Side-chain swaps in an antibody Fv directed at a BolA family protein

The target was a BolA family transcriptional regulator from Alphaproteobacteria: MCDGADIMVSIIKIDNKLRSAFHPDYLEVSDDSLAHKGHLNYKQGTVTHIKIKIKSSSFKDKTKISMHQLIYKTLAEEIKMGLHAISIEADE

The starting Fv, with its heavy chain (HC) and light chain (LC) each numbered sequentially: VH: QVQLRESGPGLVKPSQTLSLTCTVSGDSISRASHDWNWIRQRPGRGLEWIGYIDHRGRTYYNPSLRSRIAISLETAKNQLSLRLSSVSAADTAIYYCARDHLYYYDGGPNIYFDFWGQGTLVTVSS VL: DIQMTQSPSSLSASVGDRVTITCRASHNINRSLNWYQQKPGKAPKLLIYAASVLESGVPSRFSGSGSRTDFTLTISSLQPEDFAAYYCQQSINNLATFGQGTRLEIK

Predicted complex (target, then binder):
């Protein structure tokens, strides 16, 4: 029997997508949604706010904004599904 | 907590090099999290971004000033510096250093300056 | 290059007034627009980021709106401490660009 969690933004899916895209030396993805409970964009039962810490040679010689744009592109589906805020610490 | 403070000569003669230092406390300029900026405000004018330096020493400059700017880090003192060469009276301004923050929110990136120094007036005059 | 144009350049108003300041970008910047307040002799202070999100400690009489190219800062009931210069700043790329500023003065 399928439950509603399968159709929502998932930390596990995000982690897998980032690993597949960037082959990171270090990756930590955390759900920061509860810290924003009560905001207009908060949706109970799904991930809306995340924090990413990532280290990957894919980011070599890129500016901070360029690294962030690559991550946003990788997570475009999750953004459409309700992922609305992303805090990123990225380095090579 | 995080504090930035500009220092340097208040008076510089035309054609010389303006040289300023920004001392950071409560954060490290060696961390990847933030870029470190110089911004100025000429008399009767608005804010003008000069450039930034990242934790690896890479710089980006305002194209209008690029040929005259050098921004550098002194990591041992947790400081960044600005040198502006060949100054004229048009370079008289209050000079600020500022930390930026980048955060994705609601459809795009957002780079804002969350901490500023108090500013230092530099006058270019004979 | 993205140019930011503020309107008006200066504005006189009385305590209690509702004040609106606009900012226009030459290109679509989505919601990547910040507002700063600068009081005389002081450094700028962040008021609003991402077009509409109030920075911590900013009074609720301040609000921001807009997207793409047209943005508005509103002060719903002007207080004596609100007489200052206001600047918008685009934040979509590496090149920080400020509007020319709006001076809000007591009438």
């Amino acid at each position: 029997m399928c439950d509603g969690a399968d159709i929502m933004v998932s930390i596990i899916k995000i982690d897998n997508k980032l690993r597949s895209a960037f082959h990171p030396d270090y990756l930590e993805v955390s759900d920061d949604s509860l810290a924003h409970k009560g905001h207009l964009n908060y949706k109970q039962g799904t991930v809306t706010h995340i924090k990413i810490k990532i280290k990957s040679s894919s980011f070599k010689d890129k500016t901070k904004i360029s690294m962030h744009q690559l991550i946003y592109k990788t997570l475009a589906e999750e953004i459409k599904m309700g992922l609305h805020a992303i805090s990123i610490e990225a380095d090579e | 907590q995080v504090q930035l403070r500009e220092s340097g000569p208040g008076l510089v003669k035309p054609s010389q090099t303006l040289s300023l230092t920004c001392t950071v406390s409560g954060d490290s300029i060696s961390r990847a999290s933030h870029d470190w900026n110089w911004i100025r405000q000429r008399p009767g004018r608005g804010l003008e971004w000069i450039g930034y330096i990242d934790h690896r020493g890479r710089t980006y400059y305002n194209p209008s000033l690029r040929s005259r700017i050098a921004i550098s880090l002194e990591t041992a003192k947790n400081q960044l510096s600005l040198r502006l060469s060949s100054v004229s009276a048009a370079d008289t301004a209050i000079y600020y250093c500022a930390r930026d923050h980048l955060y994705y929110y609601d459809g795009g990136p957002n780079i804002y300056f969350d901490f500023w120094g108090q500013g230092t007036l530099v006058t270019v005059s004979s | 290059d993205i140019q930011m144009t503020q309107s008006p350049s200066s504005l006189s108003a009385s305590v209690g007034d509702r004040v609106t300041i606009t900012c226009r970008a030459s290109h679509n910047i989505n919601r990547s627009l910040n507002w700063y307040q600068q009081k005389p002799g002081k450094a700028p202070k962040l008021l609003i980021y991402a077009a509409s999100v109030l920075e911590s400690g900013v009074p609720s009489r301040f609000s921001g709106s807009g997207s793409r190219t047209d943005f508005t800062l509103t002060i719903s009931s002007l207080q004596p401490e609100d007489f200052a210069a206001y600047y918008c700043q685009q934040s979509i790329n590496n090149l920080a660009t400020f509007g020319q500023g709006t001076r809000l003065e007591i009438k």

All structures and binding effects described here came from computation rather than measurement.

The first mutant combined HC R56->N with HC Y103->V. In CDR-H2, R56 had formed a salt bridge with target E92, while Y103 in CDR-H3 had rested on the target strand at A85, I86 and S87. This mutant was predicted to bind more loosely than the starting design, which remained the template. N56 reached E92 only through a hydrogen bond, and V103 retained just S87. Losing either the charge pair or the ring could have outweighed the contacts gained elsewhere.

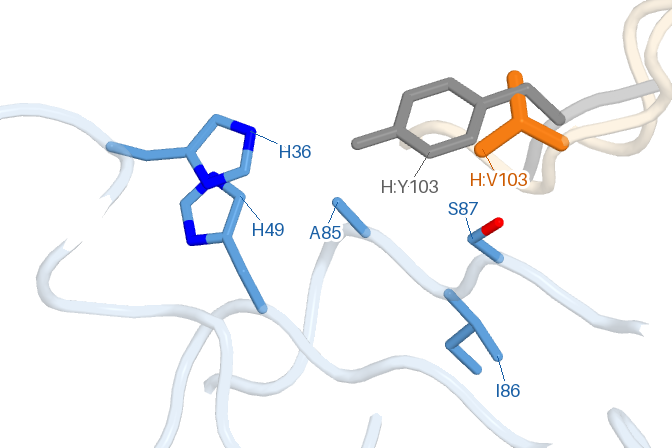
HC Y103->V beside target A85, I86 and S87, with the old side chain gray, the new one orange and target residues blue. Only one of the repeated predictions is pictured each time, with dashes for its possible hydrogen bonds; the text counts only contacts that most of the models share.

The next mutant carried HC Y103->V alone, again replacing the ring that lay along the strand. Predicted binding was reduced. Valine only grazed target Y72 and I86, and HC D106 lost its backbone hydrogen bond to target H84. The tyrosine probably both covered the strand and held the neighboring stretch of CDR-H3 in place.

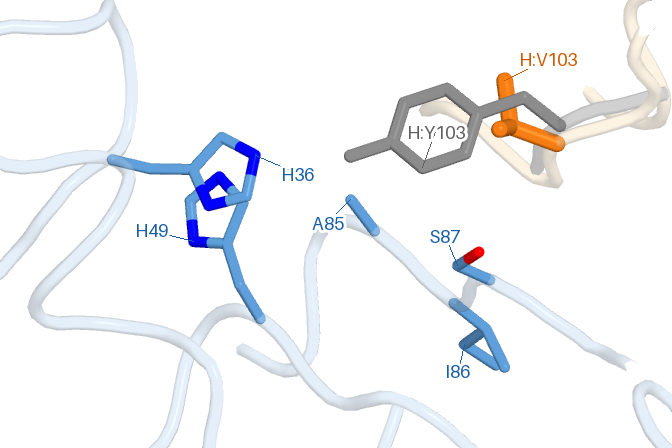
HC Y103->V with target H36, H49, A85, I86 and S87.

HC R58->V replaced a CDR-H2 arginine that had brushed target D61 and K62. The model left affinity about where it had been, and the swap was not kept. Valine made no lasting contact, which suggested that the arginine's glancing touch had contributed little.

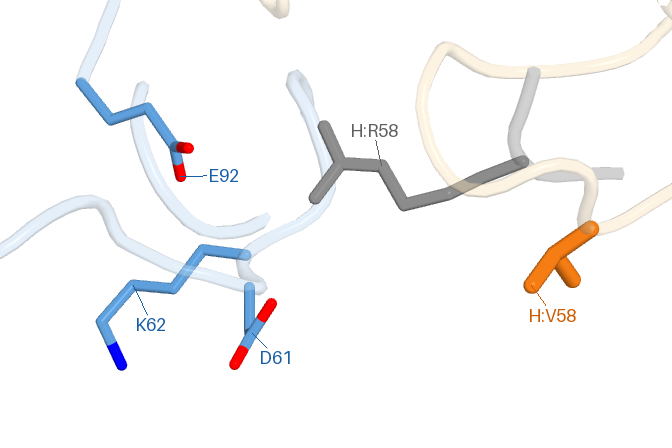
HC R58->V near target D61, K62 and E92.

HC D35->L altered a CDR-H1 aspartate that had lain against target K64 and formed a salt bridge with it. The result was a weaker binder by prediction. Leucine scarcely reached K64. This helix lysine was also paired with HC D100, and it apparently needed a second carboxylate more than a nonpolar neighbor.

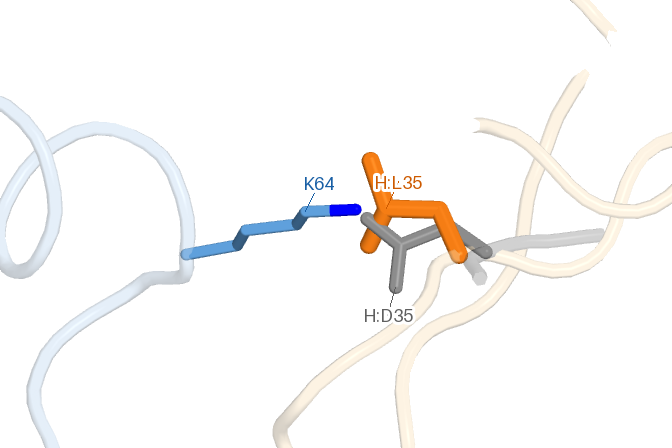
HC D35->L beside target K64.

HC Y105->I was paired with LC I92->F. Y105 had hydrogen-bonded to target N41 and leaned on H84 and A85, whereas I92 in CDR-L3 had made no steady contact. Modelled binding stayed level, and the template was unchanged. I105 kept only the contact with H84, and F92 stayed clear of the target. Unless the swaps offset each other, the tyrosine and its hydrogen bond were dispensable.

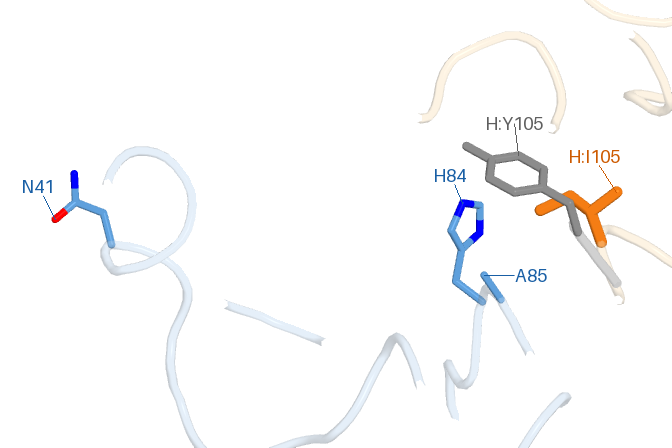
HC Y105->I with target N41, H84 and A85.

LC I92->F was then combined with HC H34->Q in CDR-H1. Neither original residue had consistently touched the target. The pair was expected to bind less tightly than the template. Q34 barely reached target E89, and F92 again made no contact. Comparison with the previous mutant cast suspicion on H34->Q, but the contacts did not explain the loss.

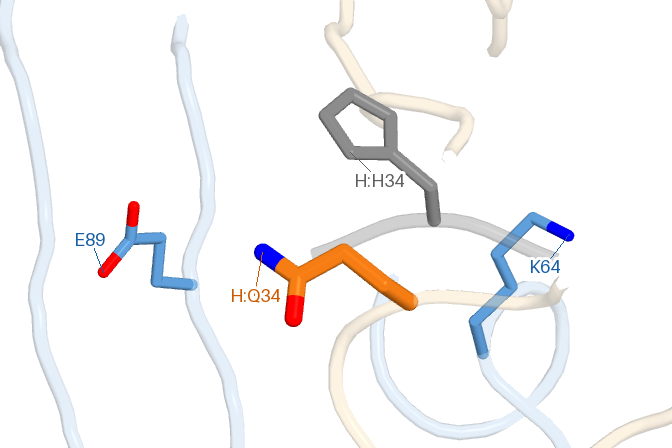
HC H34->Q near target K64 and E89.

Another mutant joined HC A32->I, HC D106->Y and LC N94->D. A32 had skimmed target K64, A90 and D91, D106 had made a backbone hydrogen bond with H84, and N94 had grazed I65. Predicted binding improved, and this mutant became the template. I32 settled against target E89. Y106 preserved the backbone bond while adding packing and a further hydrogen bond to H84. LC D94 lay against target T63 and I65, hydrogen-bonding to T63 and to the backbone of I65, where the start of a helix can suit a carboxylate. Each swap added contact, so none could be given sole credit.

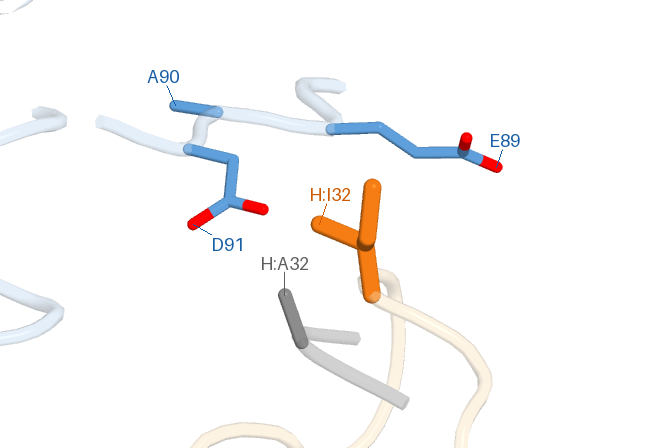
HC A32->I with target E89, A90 and D91.

On this template, HC S33->V, Y103->V and Y106->L were made together. S33 had rested on target E89, Y103 on the strand, and Y106 on H84. The model put affinity far lower than before. V33 still touched E89, but V103 again made only glancing contact, and L106 kept the backbone bond and packing at H84 without the additional hydrogen bond. LC D94 also lost its bond to the target I65 backbone. Y103->V had been unfavorable alone, and removing a second tyrosine may have compounded the damage.

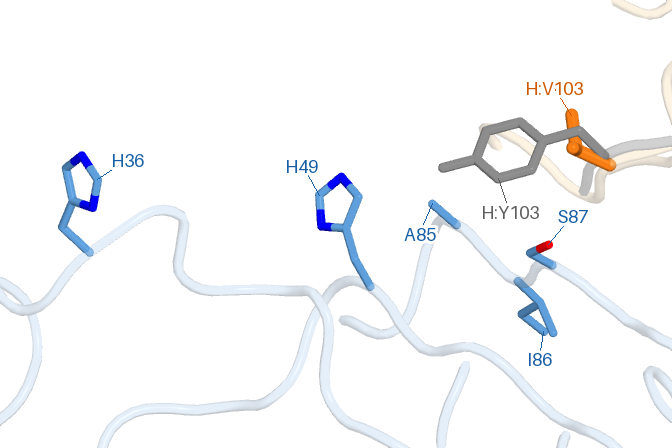
HC Y103->V against target A85, I86 and S87, with H36 and H49 also drawn.

HC L102->M and Y104->Q changed the middle of CDR-H3. L102 had sat on the target helix at K64, I65 and H68. Y104 had touched Y72, I79, H84 and I86 and made a backbone hydrogen bond with I86. The computed outcome was a weaker binder. Methionine kept the leucine's partners, and glutamine kept the backbone bond, but it gave up I79 and H84 while gaining H68. HC Y106 also lost a hydrogen bond to target H84. A narrow polar side chain probably filled the space between helix and strand less well than a ring, although this swap was not tested alone.

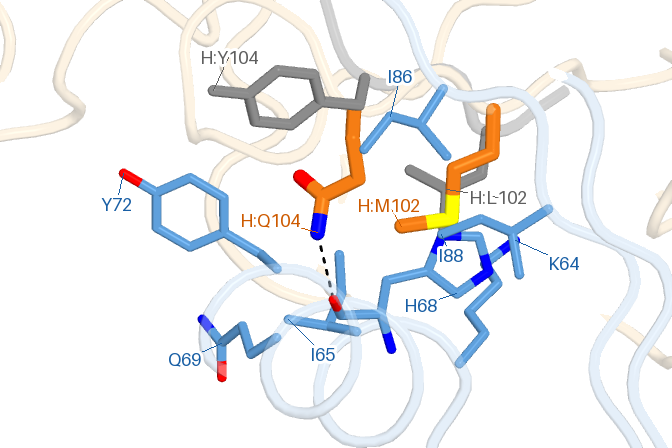
HC Y104->Q and L102->M among target K64, I65, H68, Y72 and I86.

HC S33->G, Y60->F and L102->W replaced residues that had touched target E89, T63 and the helix around I65, respectively. Predicted binding fell sharply. G33 hardly met the strand, and F60 lost T63. W102 exchanged I65 for M67 and made a backbone hydrogen bond with target I88, and several contacts appeared elsewhere. The bulky indole may have displaced its loop, or glycine may have loosened CDR-H1. In either case, new contacts did not ensure a better prediction.

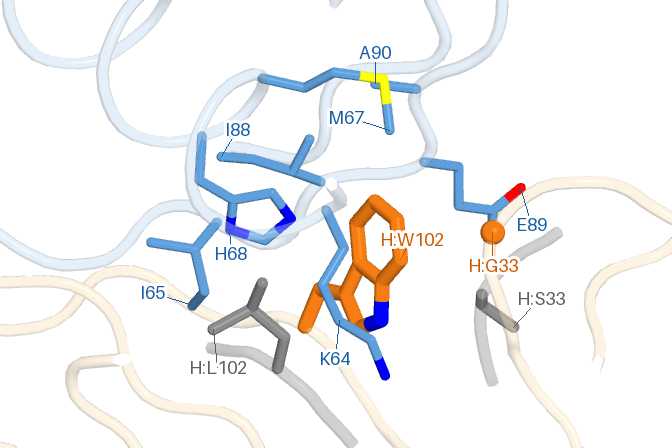
HC L102->W and S33->G with target K64, I65, M67, H68, I88 and E89.

LC S32->D and S91->Y lay in CDR-L1 and CDR-L3. S32 had made no stable contact, and S91 had just brushed target I65. The mutant was predicted to bind more tightly and became the template. Neither new residue steadily touched the target, but the Fv shifted its pose. HC R31 gained a salt bridge with target E89, and HC I32 moved from E89 to K62 and T63, while HC H55 and R56 lost their bonds to D91. The benefit was presumably indirect, arising from how the heavy chain was presented.

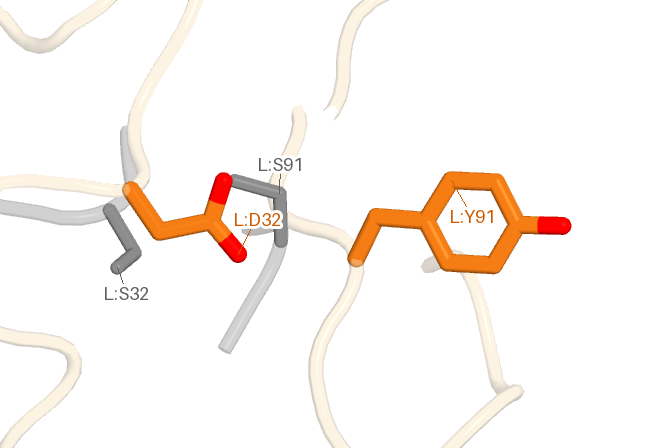
LC S91->Y and S32->D, with the old binder laid onto the new pose and no target residue close enough to draw.

HC P109->D replaced a CDR-H3 proline that had made no lasting contact. Modelled binding improved, and the swap was carried forward. The aspartate hydrogen-bonded to target Q69 and Y72 and lay against Y72, although HC L102 lost a backbone hydrogen bond to H68. The amide and hydroxyl on this helix face offered donors that a carboxylate could use and proline could not, a likely source of the gain.

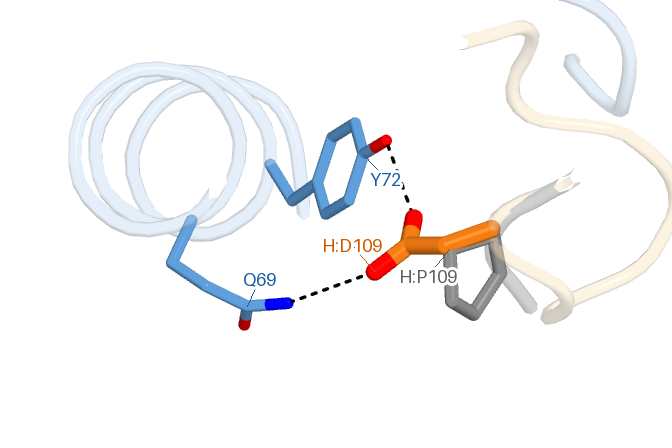
HC P109->D beside target Q69 and Y72.

HC S33->K was combined with HC Y106->F. In the current template, S33 had hydrogen-bonded to the backbone of target A90. Y106 had packed against and hydrogen-bonded to N41 and H84, besides making its backbone bond. Predicted affinity dropped far below that of the template. The model could not place this mutant reliably, so no new contacts could be read. A long lysine crowding the strand and the loss of the tyrosine hydroxyl were both plausible causes.

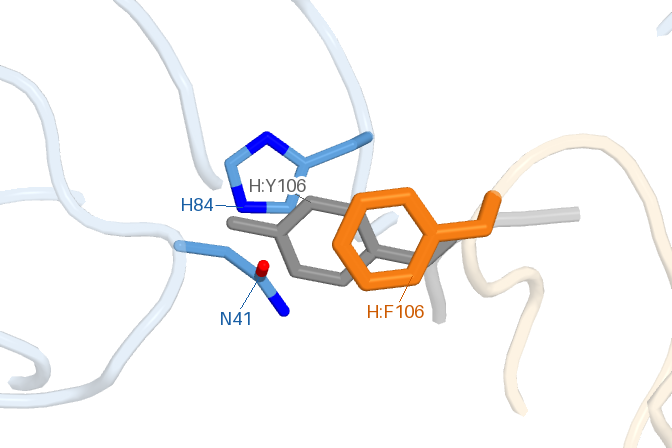
HC Y106->F with target N41 and H84.

HC R58->S removed an arginine that by now hydrogen-bonded to the backbone of target D61 and K62. The mutant was expected to bind much like the template and was not adopted. Serine made no steady contact, and neighboring residues rearranged, with HC H55 taking up a bond to the K62 backbone. As with valine earlier, the arginine appeared replaceable.

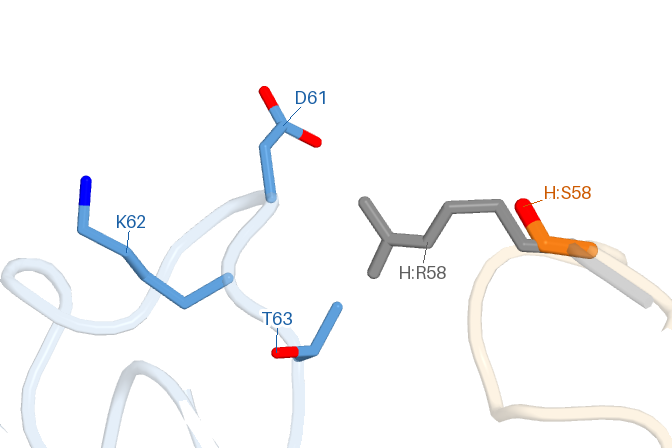
HC R58->S near target D61, K62 and T63.

HC L102->I changed the leucine resting on target K64, I65 and H68. Computed binding was essentially flat, and the template stood. Isoleucine kept the same partners, though HC Y106 lost touch with target N41. The site seemed to accept either branching pattern in a nonpolar side chain of this size.

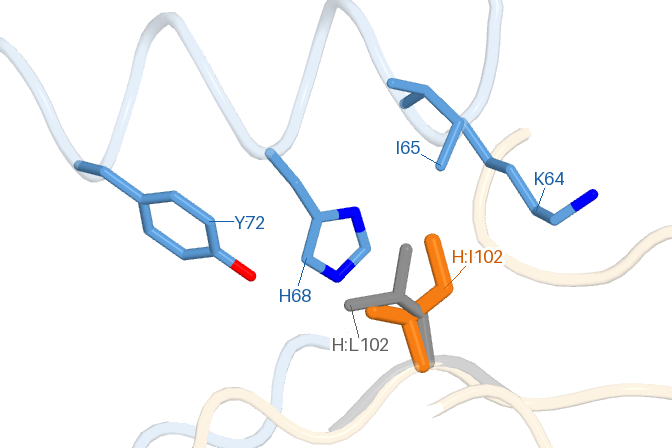
HC L102->I with target K64, I65, H68 and Y72.

The best design was therefore the template carrying HC A32->I, D106->Y and P109->D with LC S32->D, S91->Y and N94->D. It was predicted to bind far better than the starting Fv, through a confidently modelled interface.

Its sequence was: VH: QVQLRESGPGLVKPSQTLSLTCTVSGDSISRISHDWNWIRQRPGRGLEWIGYIDHRGRTYYNPSLRSRIAISLETAKNQLSLRLSSVSAADTAIYYCARDHLYYYYGGDNIYFDFWGQGTLVTVSS VL: DIQMTQSPSSLSASVGDRVTITCRASHNINRDLNWYQQKPGKAPKLLIYAASVLESGVPSRFSGSGSRTDFTLTISSLQPEDFAAYYCQQYINDLATFGQGTRLEIK

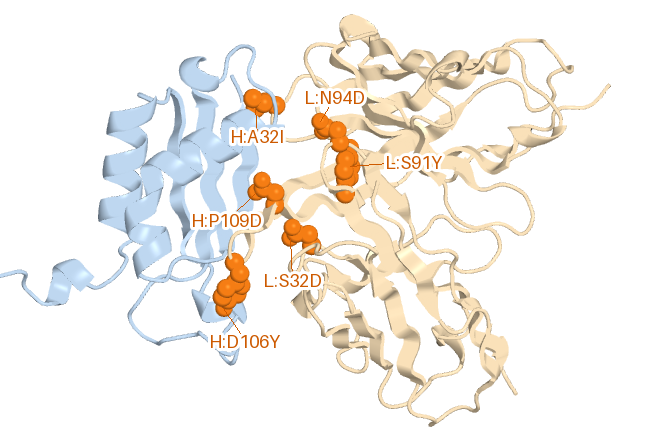
The final complex, with the target pale blue, the binder pale orange and the side chains that differ from the start shown as orange spheres.

Overall, the predictions favored a CDR-H3 that spanned the target's helix and strand. That meant a medium-sized aliphatic residue at HC 102 against target K64, I65 and H68, and tyrosines at HC 103, 104 and 106 along target H84 to S87, with backbone hydrogen bonds to H84 and I86. They also favored carboxylates at HC 35 and 100 for target K64, and at HC 109 for Q69 and Y72. HC I32 and the three LC swaps belonged to the preferred design, but were favored only as parts of combinations. HC 58, and probably HC 105, tolerated change.

The clearest swaps to avoid were valine at HC 103 and leucine at HC 35. On evidence from combined swaps only, the predictions also favored keeping serine at HC 33 and histidine at HC 34, and avoiding tryptophan at HC 102, glutamine at HC 104 and loss of the hydroxyl at HC 106.